# Fitting a nanobody to a VapC toxin

How does a binder grip a surface where greasy side chains lie among charges and bare backbone? Covering a leucine sheds water favorably, but covering a polar group costs energy unless it finds a new partner. A type II toxin-antitoxin system VapC family toxin from Terriglobia poses this problem, with a helix bearing leucines and basic residues beside a valine-rich strand.

The target sequence: MRLLLDTHIVLWWLLGDKQLPLLARKLVSDRGNTIFVSPVSIWEIRLKESLGKLSVPADFELRLNAESFEALPLTAKHAHAAGTLPWHHRDPFDRMLVAQAQVEKLQLLTADGVVGAYGSFVVVC

The starting nanobody, 117 residues long: EVQLVESGGGLVQTGGSLRLSCTASGSIFRFNSMGWYRQVPGTQYELVAGISRTGLIIYEDSVKGRFTISRDNAKNTLYLQMNSLKPEDTGMYYCAGDDSVTRQESWGQGTQVTVSS

Co-folded model of the target and the binder:
Amino acid sequence: MRLLLDTHIVLWWLLGDKQLPLLARKLVSDRGNTIFVSPVSIWEIRLKESLGKLSVPADFELRLNAESFEALPLTAKHAHAAGTLPWHHRDPFDRMLVAQAQVEKLQLLTADGVVGAYGSFVVVC
Amino acid sequence: EVQLVESGGGLVQTGGSLRLSCTASGSIFRFNSMGWYRQVPGTQYELVAGISRTGLIIYEDSVKGRFTISRDNAKNTLYLQMNSLKPEDTGMYYCAGDDSVTRQESWGQGTQVTVSS
């Protein structure tokens, strides 16, 4: 599978957080899957850290770079697509991730059931 | 709290079939995802088959084409149909899911599957 991770999945994986759902853990650890991470998720994490809403370990970037994750660059096409999404979800970070997955024909891995309304390409765990 | 109870394990010869059942004490849709896990004594748990709420189904490579996961929503029951069983399939089989409300793992007690030569 070709999977784009939502922000919480990225964070929980890198921190070894037990909130990471069992199926998500299997999907991310499966060598047969290609795992994508968006700079949108990195931006959301760093923004929340700067607001004091998230504690990020000093080696976060090193942990991320040690994974065999593929970077998924953000483009103007993604931004246009995000702007036209139905209003199932209002969080701009999640809307951008949904748009990227749609445009790039990726499956989006999330623990957020509301995001599932965007279609079958959303894998809710 | 939703409890999970497995049944359907037993002793079977190589090439045989078993059907495992996992009945939830409440709505099975409380779990965003569910799966069947197995443990051979002295090893880690491995996912045998999983199903997401949005309909993604995953099988471990060694069981593909032999095992089928399914749900019966009216009965709040998860199934694993196991065909063409091999001695390597022997182990304790657990039903598990991630509760979407509590964000905690729920595990059944397990059911033993033994495949003889």
């Amino acid at each position: 599978m070709r999977l784009l991770l939502d922000t919480h999945i990225v964070l929980w994986w890198l921190l070894g957080d037990k909130q990471l759902p069992l199926l998500a853990r299997k999907l991310v650890s499966d060598r047969g899957n290609t795992i994508f991470v968006s700079p949108v998720s990195i931006w959301e994490i760093r923004l929340k850290e700067s607001l004091g809403k998230l504690s990020v370990p000093a080696d976060f970037e090193l942990r991320l770079n040690a994974e065999s994750f593929e970077a998924l660059p953000l483009t103007a096409k993604h931004a246009h697509a995000a702007g036209t999404l139905p209003w199932h979800h209002r969080d701009p970070f999640d809307r951008m991730l949904v748009a990227q997955a749609q445009v790039e024909k990726l499956q989006l891995l999330t623990a957020d059931g509301v995001v599932g309304a965007y279609g079958s390409f959303v894998v809710v765990c | 709290e939703v409890q999970l109870v497995e049944s359907g394990g037993g002793l079977v010869q190589t090439g045989g079939s078993l059907r495992l059942s996992c009945t939830a004490s409440g709505s099975i849709f409380r779990f965003n995802s569910m799966g069947w896990y197995r443990q051979v004594p002295g090893t880690q748990y491995e996912l045998v088959a999983g199903i997401s709420r949005t309909g993604l189904i995953i099988y471990e490579d060694s069981v593909k084409g032999r095992f089928t996961i399914s749900r019966d929503n009216a009965k709040n029951t998860l199934y694993l149909q196991m065909n063409s069983l091999k001695p390597e399939d022997t182990g304790m089989y657990y039903c598990a899911g991630d509760d979407s409300v509590t964000r905690q793992e729920s595990w059944g007690q397990g059911t033993q599957v033994t495949v003889s030569s």

Every structure and outcome here is predicted, with no input from binding measurements. Numbering is sequential along each chain and follows no antibody scheme.

Initially, the binder's CDR1 and CDR2 loops cover target V122 through C125, while CDR3 and the framework surround target L22. Each design modifies the incumbent, the best design so far.

## L56F

Following L56F, the complex is predicted to be more stable. In CDR2, leucine rests against target V123, while phenylalanine also reaches M1 and Q107. The broader ring probably covers more of this patch, and L56F is carried forward.

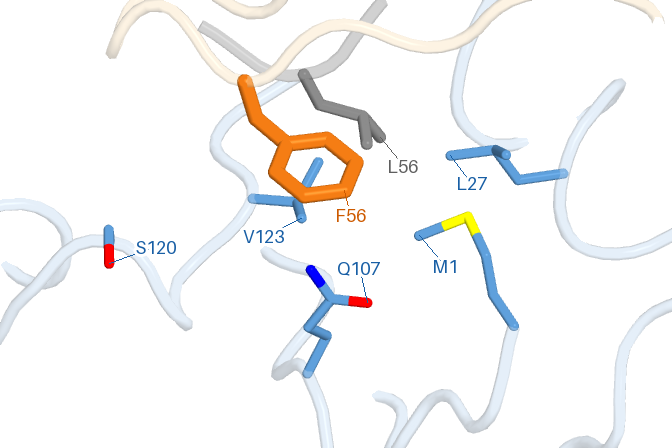
L56F near target M1, Q107 and V123, with the old side chain gray, the new one orange and target residues blue. Each close-up shows one of several predicted models, with close polar atoms joined by dashes; the discussion ignores those that don't recur across predictions.

## D98P

Predicted affinity following D98P is about level with the incumbent's. The CDR3 aspartate touches target P21 and L22 and hydrogen-bonds to the L22 backbone. With proline, the binder docks differently and this position meets target R63, so the tie says little about proline in the original arrangement. D98 stays.

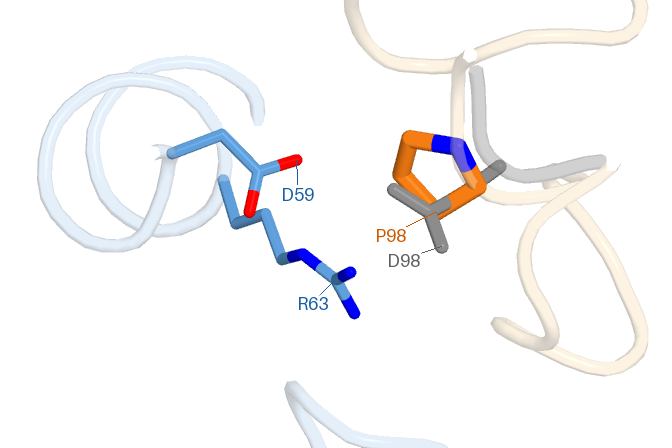
D98P near target D59 and R63, with the old binder laid onto the new pose.

## R103F

The R103F variant brings no predicted gain or loss. The CDR3 arginine grazes several target residues, including W12 and Q19, and phenylalanine settles against those two. The closer fit apparently offers no net benefit, so R103 remains.

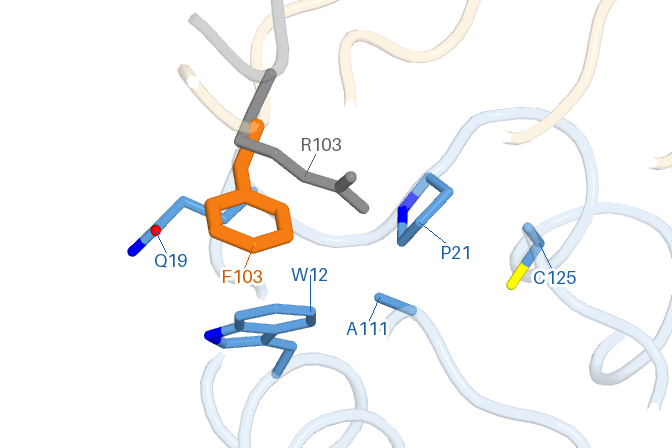
R103F beside target W12, Q19 and P21.

## I58Y

Modelled binding under I58Y is improved. This CDR2 position trades target L27 for K26, while binder F56 gains target L23 and L27 and leaves Q107. The two rings may share the helix more effectively, with tyrosine suiting lysine's long, polar-tipped chain. I58Y joins the incumbent.

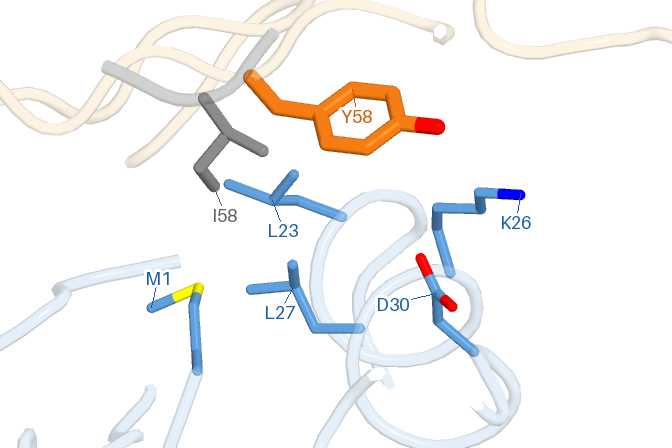
I58Y beside target L23, K26 and L27.

## T54M

Versus the incumbent, T54M is predicted to bind far worse. The CDR2 threonine hydrogen-bonds to the backbone of target V122 and touches V124. The variant cannot be placed reliably, though a missing hydroxyl and extra length are plausible causes. T54 stays.

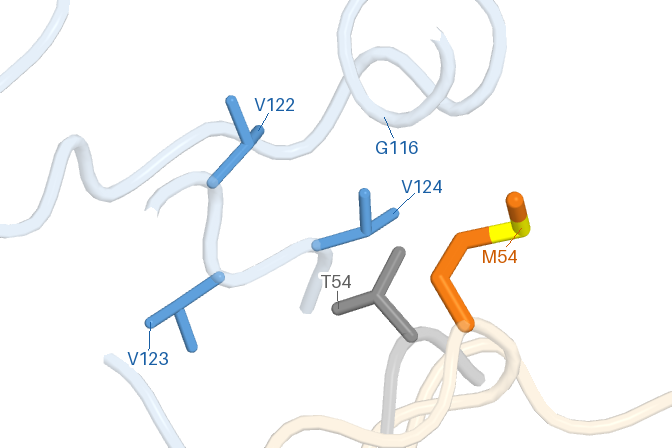
T54M near target G116, V122 and V124.

## A96V and R103S

Honestly, the A96V/R103S mutant looks like a large step backward in the predictions. Within CDR3, valine firms up alanine's faint contact with target L22. Serine only brushes target K18, losing the hydrogen bond that the incumbent's arginine makes to the A111 backbone.

Binder N32 also loses its bond to target A111, and binder W107 leaves target L22. Neither substitution can be blamed alone, and both are dropped.

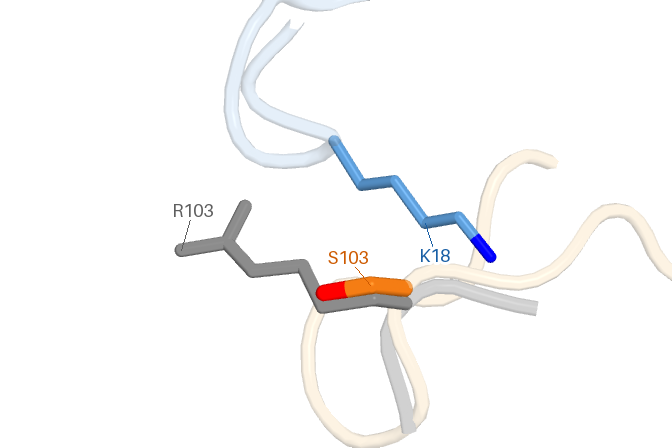
R103S near target K18, with the old binder laid onto the new pose.

## R53N and Y58Q

Following R53N and Y58Q, the modelled complex is far less stable. In CDR2, R53 only skims the target, and asparagine makes no lasting contact. Glutamine at 58 shifts from target K26 to L27, while binder S52 loses its hydrogen bond to the target V124 backbone. Losing the ring may matter, but the pairing leaves that unresolved. Neither is kept.

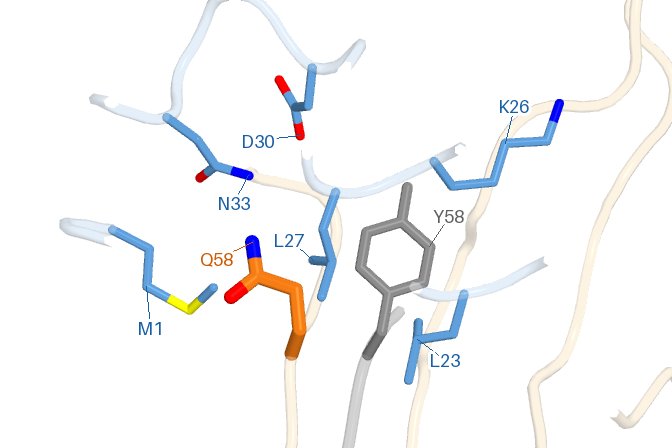
Y58Q near target K26, L27 and D30.

## N32V and F56L

Predicted affinity following N32V and F56L falls far below the incumbent's. In CDR1, N32 hydrogen-bonds to the backbone of target A111 and lies against V124 and C125. Binder F56 spans target M1, L23, L27 and V123.

The variant yields no trustworthy arrangement and is discarded. Valine's lack of an amide, leucine's smaller surface or both could be responsible.

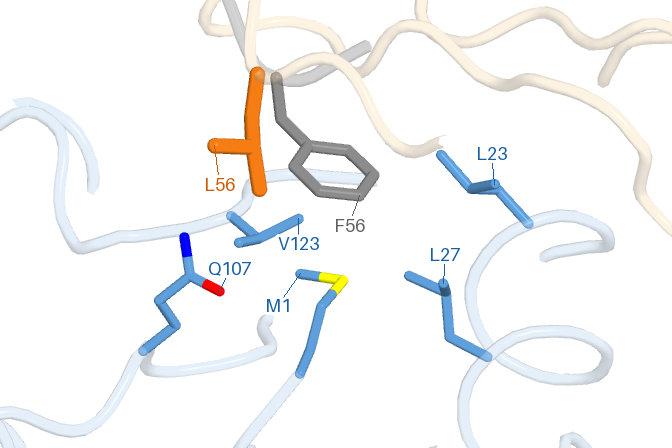
F56L among target M1, L23, L27 and V123.

## N32A and F56M

The N32A/F56M variant is one to drop, with far weaker predicted binding. Alanine retains target C125 but loses V124 and the A111 hydrogen bond. Methionine holds target M1 and V123 and adds Q107, but gives up L23 and L27. Both positions shed contacts, and their shares of the damage cannot be separated.

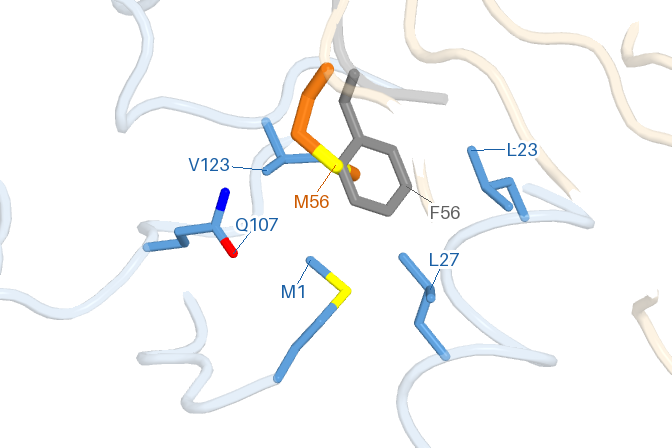
F56M among target M1, L23, L27, Q107 and V123.

## F56I

Computed binding under F56I is severely impaired. Isoleucine keeps target V123 and adds S120, but abandons M1, L23 and L27. A new hydrogen bond from binder Y58 to target D30 does not rescue it. This single substitution suggests that the ring's reach from strand to helix matters, and F56 stays.

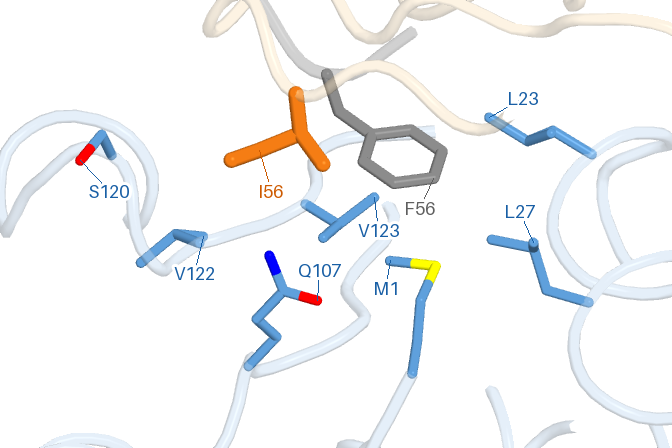
F56I near target M1, L23, L27, S120 and V123.

## S33F

Versus the incumbent, S33F is expected to bind far worse. Either CDR1 side chain touches target L23 and C125, so the ring finds no new partner. Meanwhile, binder S52 and T54 lose their holds on target V124. The added bulk probably pushes CDR2 out of position, and S33 is retained.

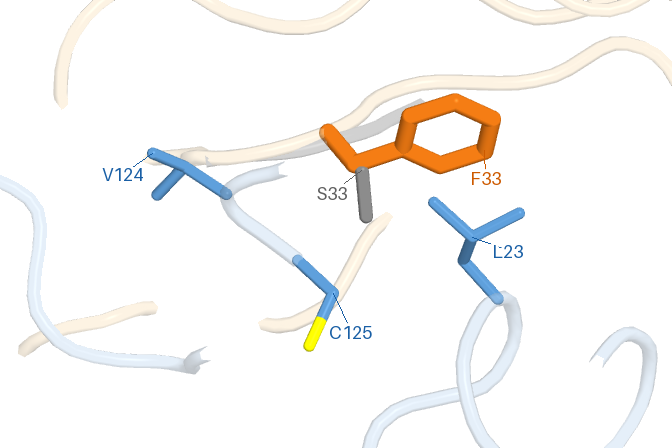
S33F beside target L23, V124 and C125.

## Y58F

Honestly, the Y58F mutant looks like a step backward for predicted binding. Without its hydroxyl, the ring leaves target K26 for M1 and L27. Binder F56 loses target L23, and binder N32 loses its bond to target A111. The hydroxyl may help position the ring, although it shows no hydrogen bond to the target in the incumbent. Y58 stays.

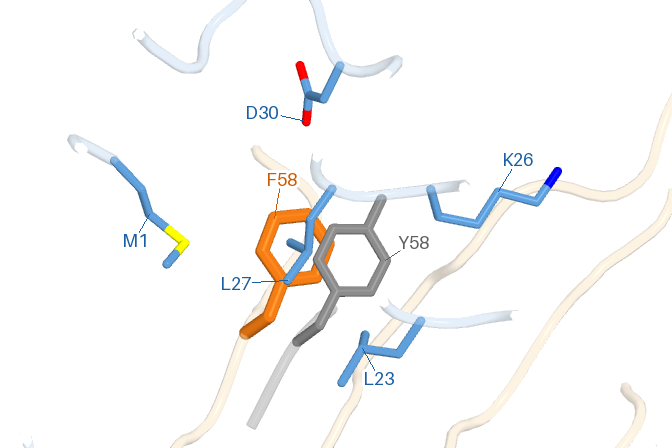
Y58F near target M1, K26 and L27.

## E105S

Following E105S, the complex is computed to be more stable. This CDR3 substitution sacrifices a salt bridge with target R25 while preserving contact with L22. Binder D98 gains a hydrogen bond to the target L23 backbone, though binder F56 loses contact with that leucine.

Exposed salt bridges often contribute little, and a smaller side chain may let the loop sit better. E105S is carried forward.

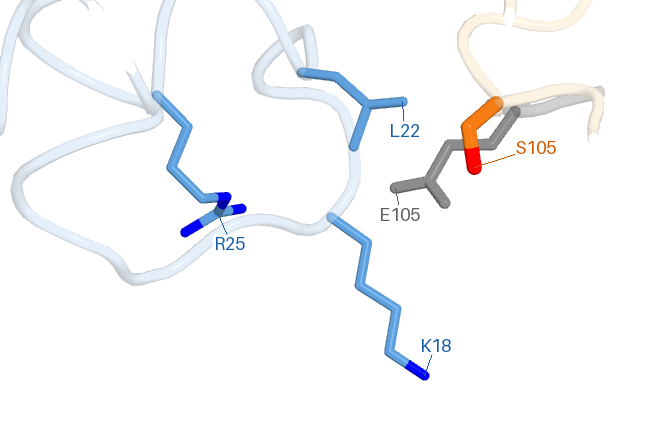
E105S near target K18, L22 and R25.

## S52T and S105R

Relative to the incumbent, predicted affinity decreases following S52T and S105R. In CDR2, threonine touches target V124 but lacks serine's bond to its backbone. Arginine keeps target L22 and adds a bond to the L20 backbone.

Binder T54 and D98 lose their bonds to target V122 and L23, respectively. Those losses plausibly outweigh the gain, whichever substitution causes them, and the pair is dropped.

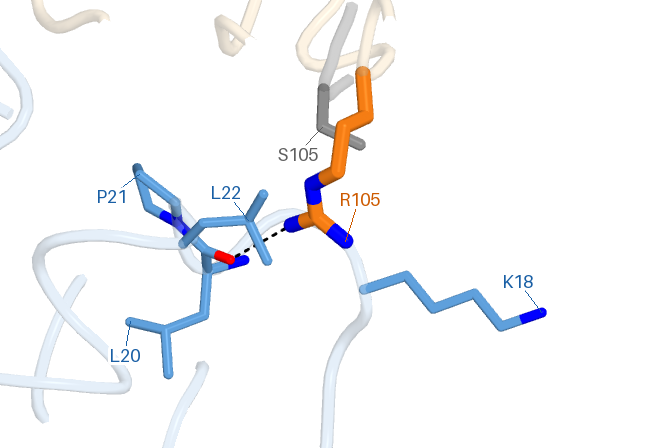
S105R near target L20, P21 and L22.

## F29L and A96T

The F29L/A96T variant is a keeper, predicted to bind better. Position 29 in CDR1 has no persistent target contact before or after. Threonine at 96 sits against target L22, which alanine only grazes. That fuller contact is a tempting explanation, but an indirect contribution from F29L cannot be excluded. Both enter the incumbent.

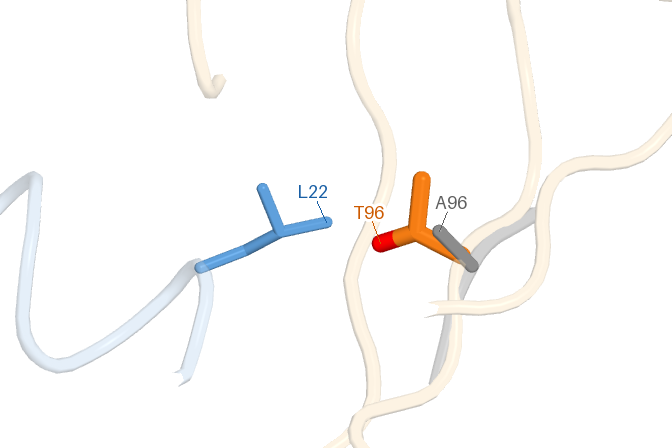
A96T beside target L22.

## D98E

Modelled binding under D98E is impaired. Glutamate preserves the contacts with target P21 and L22 but loses the bond to the L23 backbone, and binder T96 leaves target L22. Aspartate is well suited to capping the backbone NH groups at the start of a helix, and an extra methylene probably spoils that geometry. D98 stays.

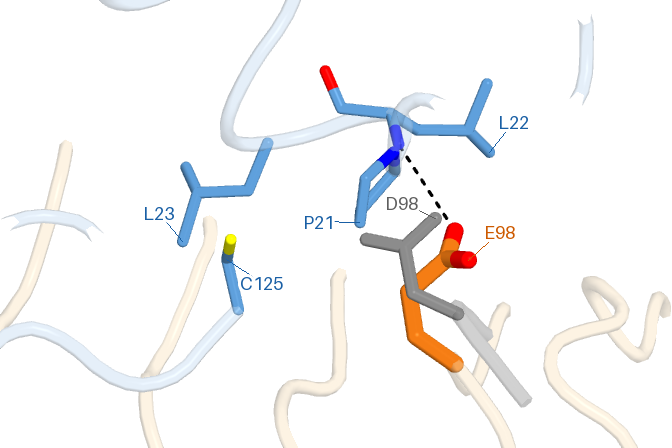
D98E beside target P21, L22 and L23.

## S105Y

Versus the incumbent, S105Y is predicted to bind far worse. Serine rests against target L22, while the variant has no dependable placement from which to read contacts. Crowding by the large ring is one possibility. S105 remains.

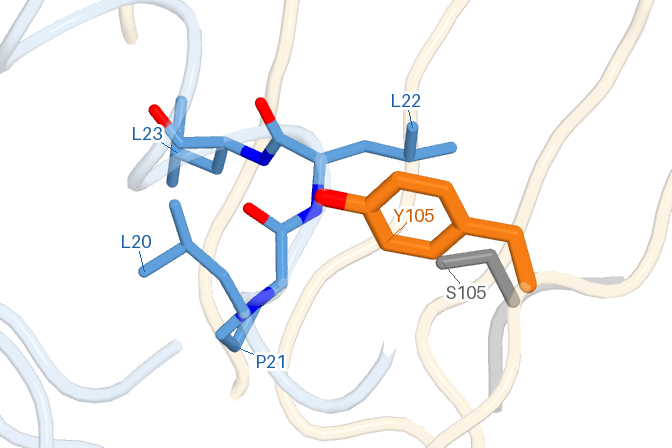
S105Y near target L20 through L23, with the variant laid onto the earlier design's pose.

## The resulting nanobody

The best design carries F29L, L56F, I58Y, A96T and E105S. It is predicted to bind far better than the starting nanobody, with a confidently modelled interface.

Its sequence: EVQLVESGGGLVQTGGSLRLSCTASGSILRFNSMGWYRQVPGTQYELVAGISRTGFIYYEDSVKGRFTISRDNAKNTLYLQMNSLKPEDTGMYYCTGDDSVTRQSSWGQGTQVTVSS

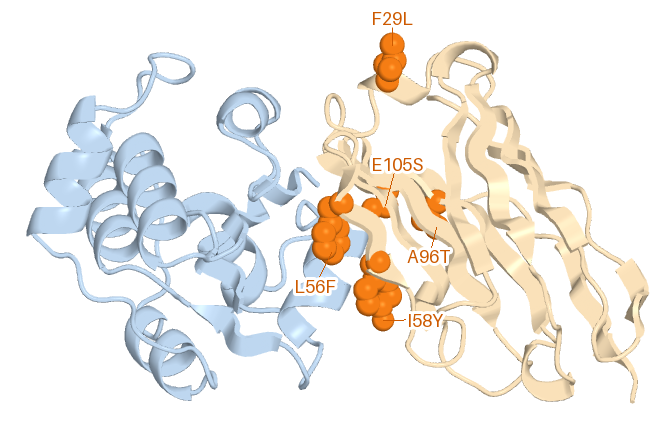
The whole final complex, with the target pale blue, the binder pale orange and side chains that differ from the start as orange spheres.

## What this target wants

Between the target's helix and strand, the predictions favor two aromatic side chains. Binder F56 spans target M1, L23, L27 and V123, while binder Y58 lies against target K26, which also forms a salt bridge with binder E60. The aliphatic alternatives tried fare worse at both positions, as does phenylalanine at 58.

Near the target's exposed backbone, they favor short polar side chains. Binder N32 bonds to target A111 and C125, binder S52 and T54 to target V124 and V122, and binder D98 to target L22 and L23. Proline at 98 manages a tie, but in a different pose.

Around target L22, the favored arrangement combines the binder's framework rings Y37 and W107 with compact T96 and S105, although the support for T96 comes only alongside F29L. The salt bridge to target R25 appears dispensable. On the binder, the predictions argue against large rings at 33 and 105, and against longer side chains at 54 and 98.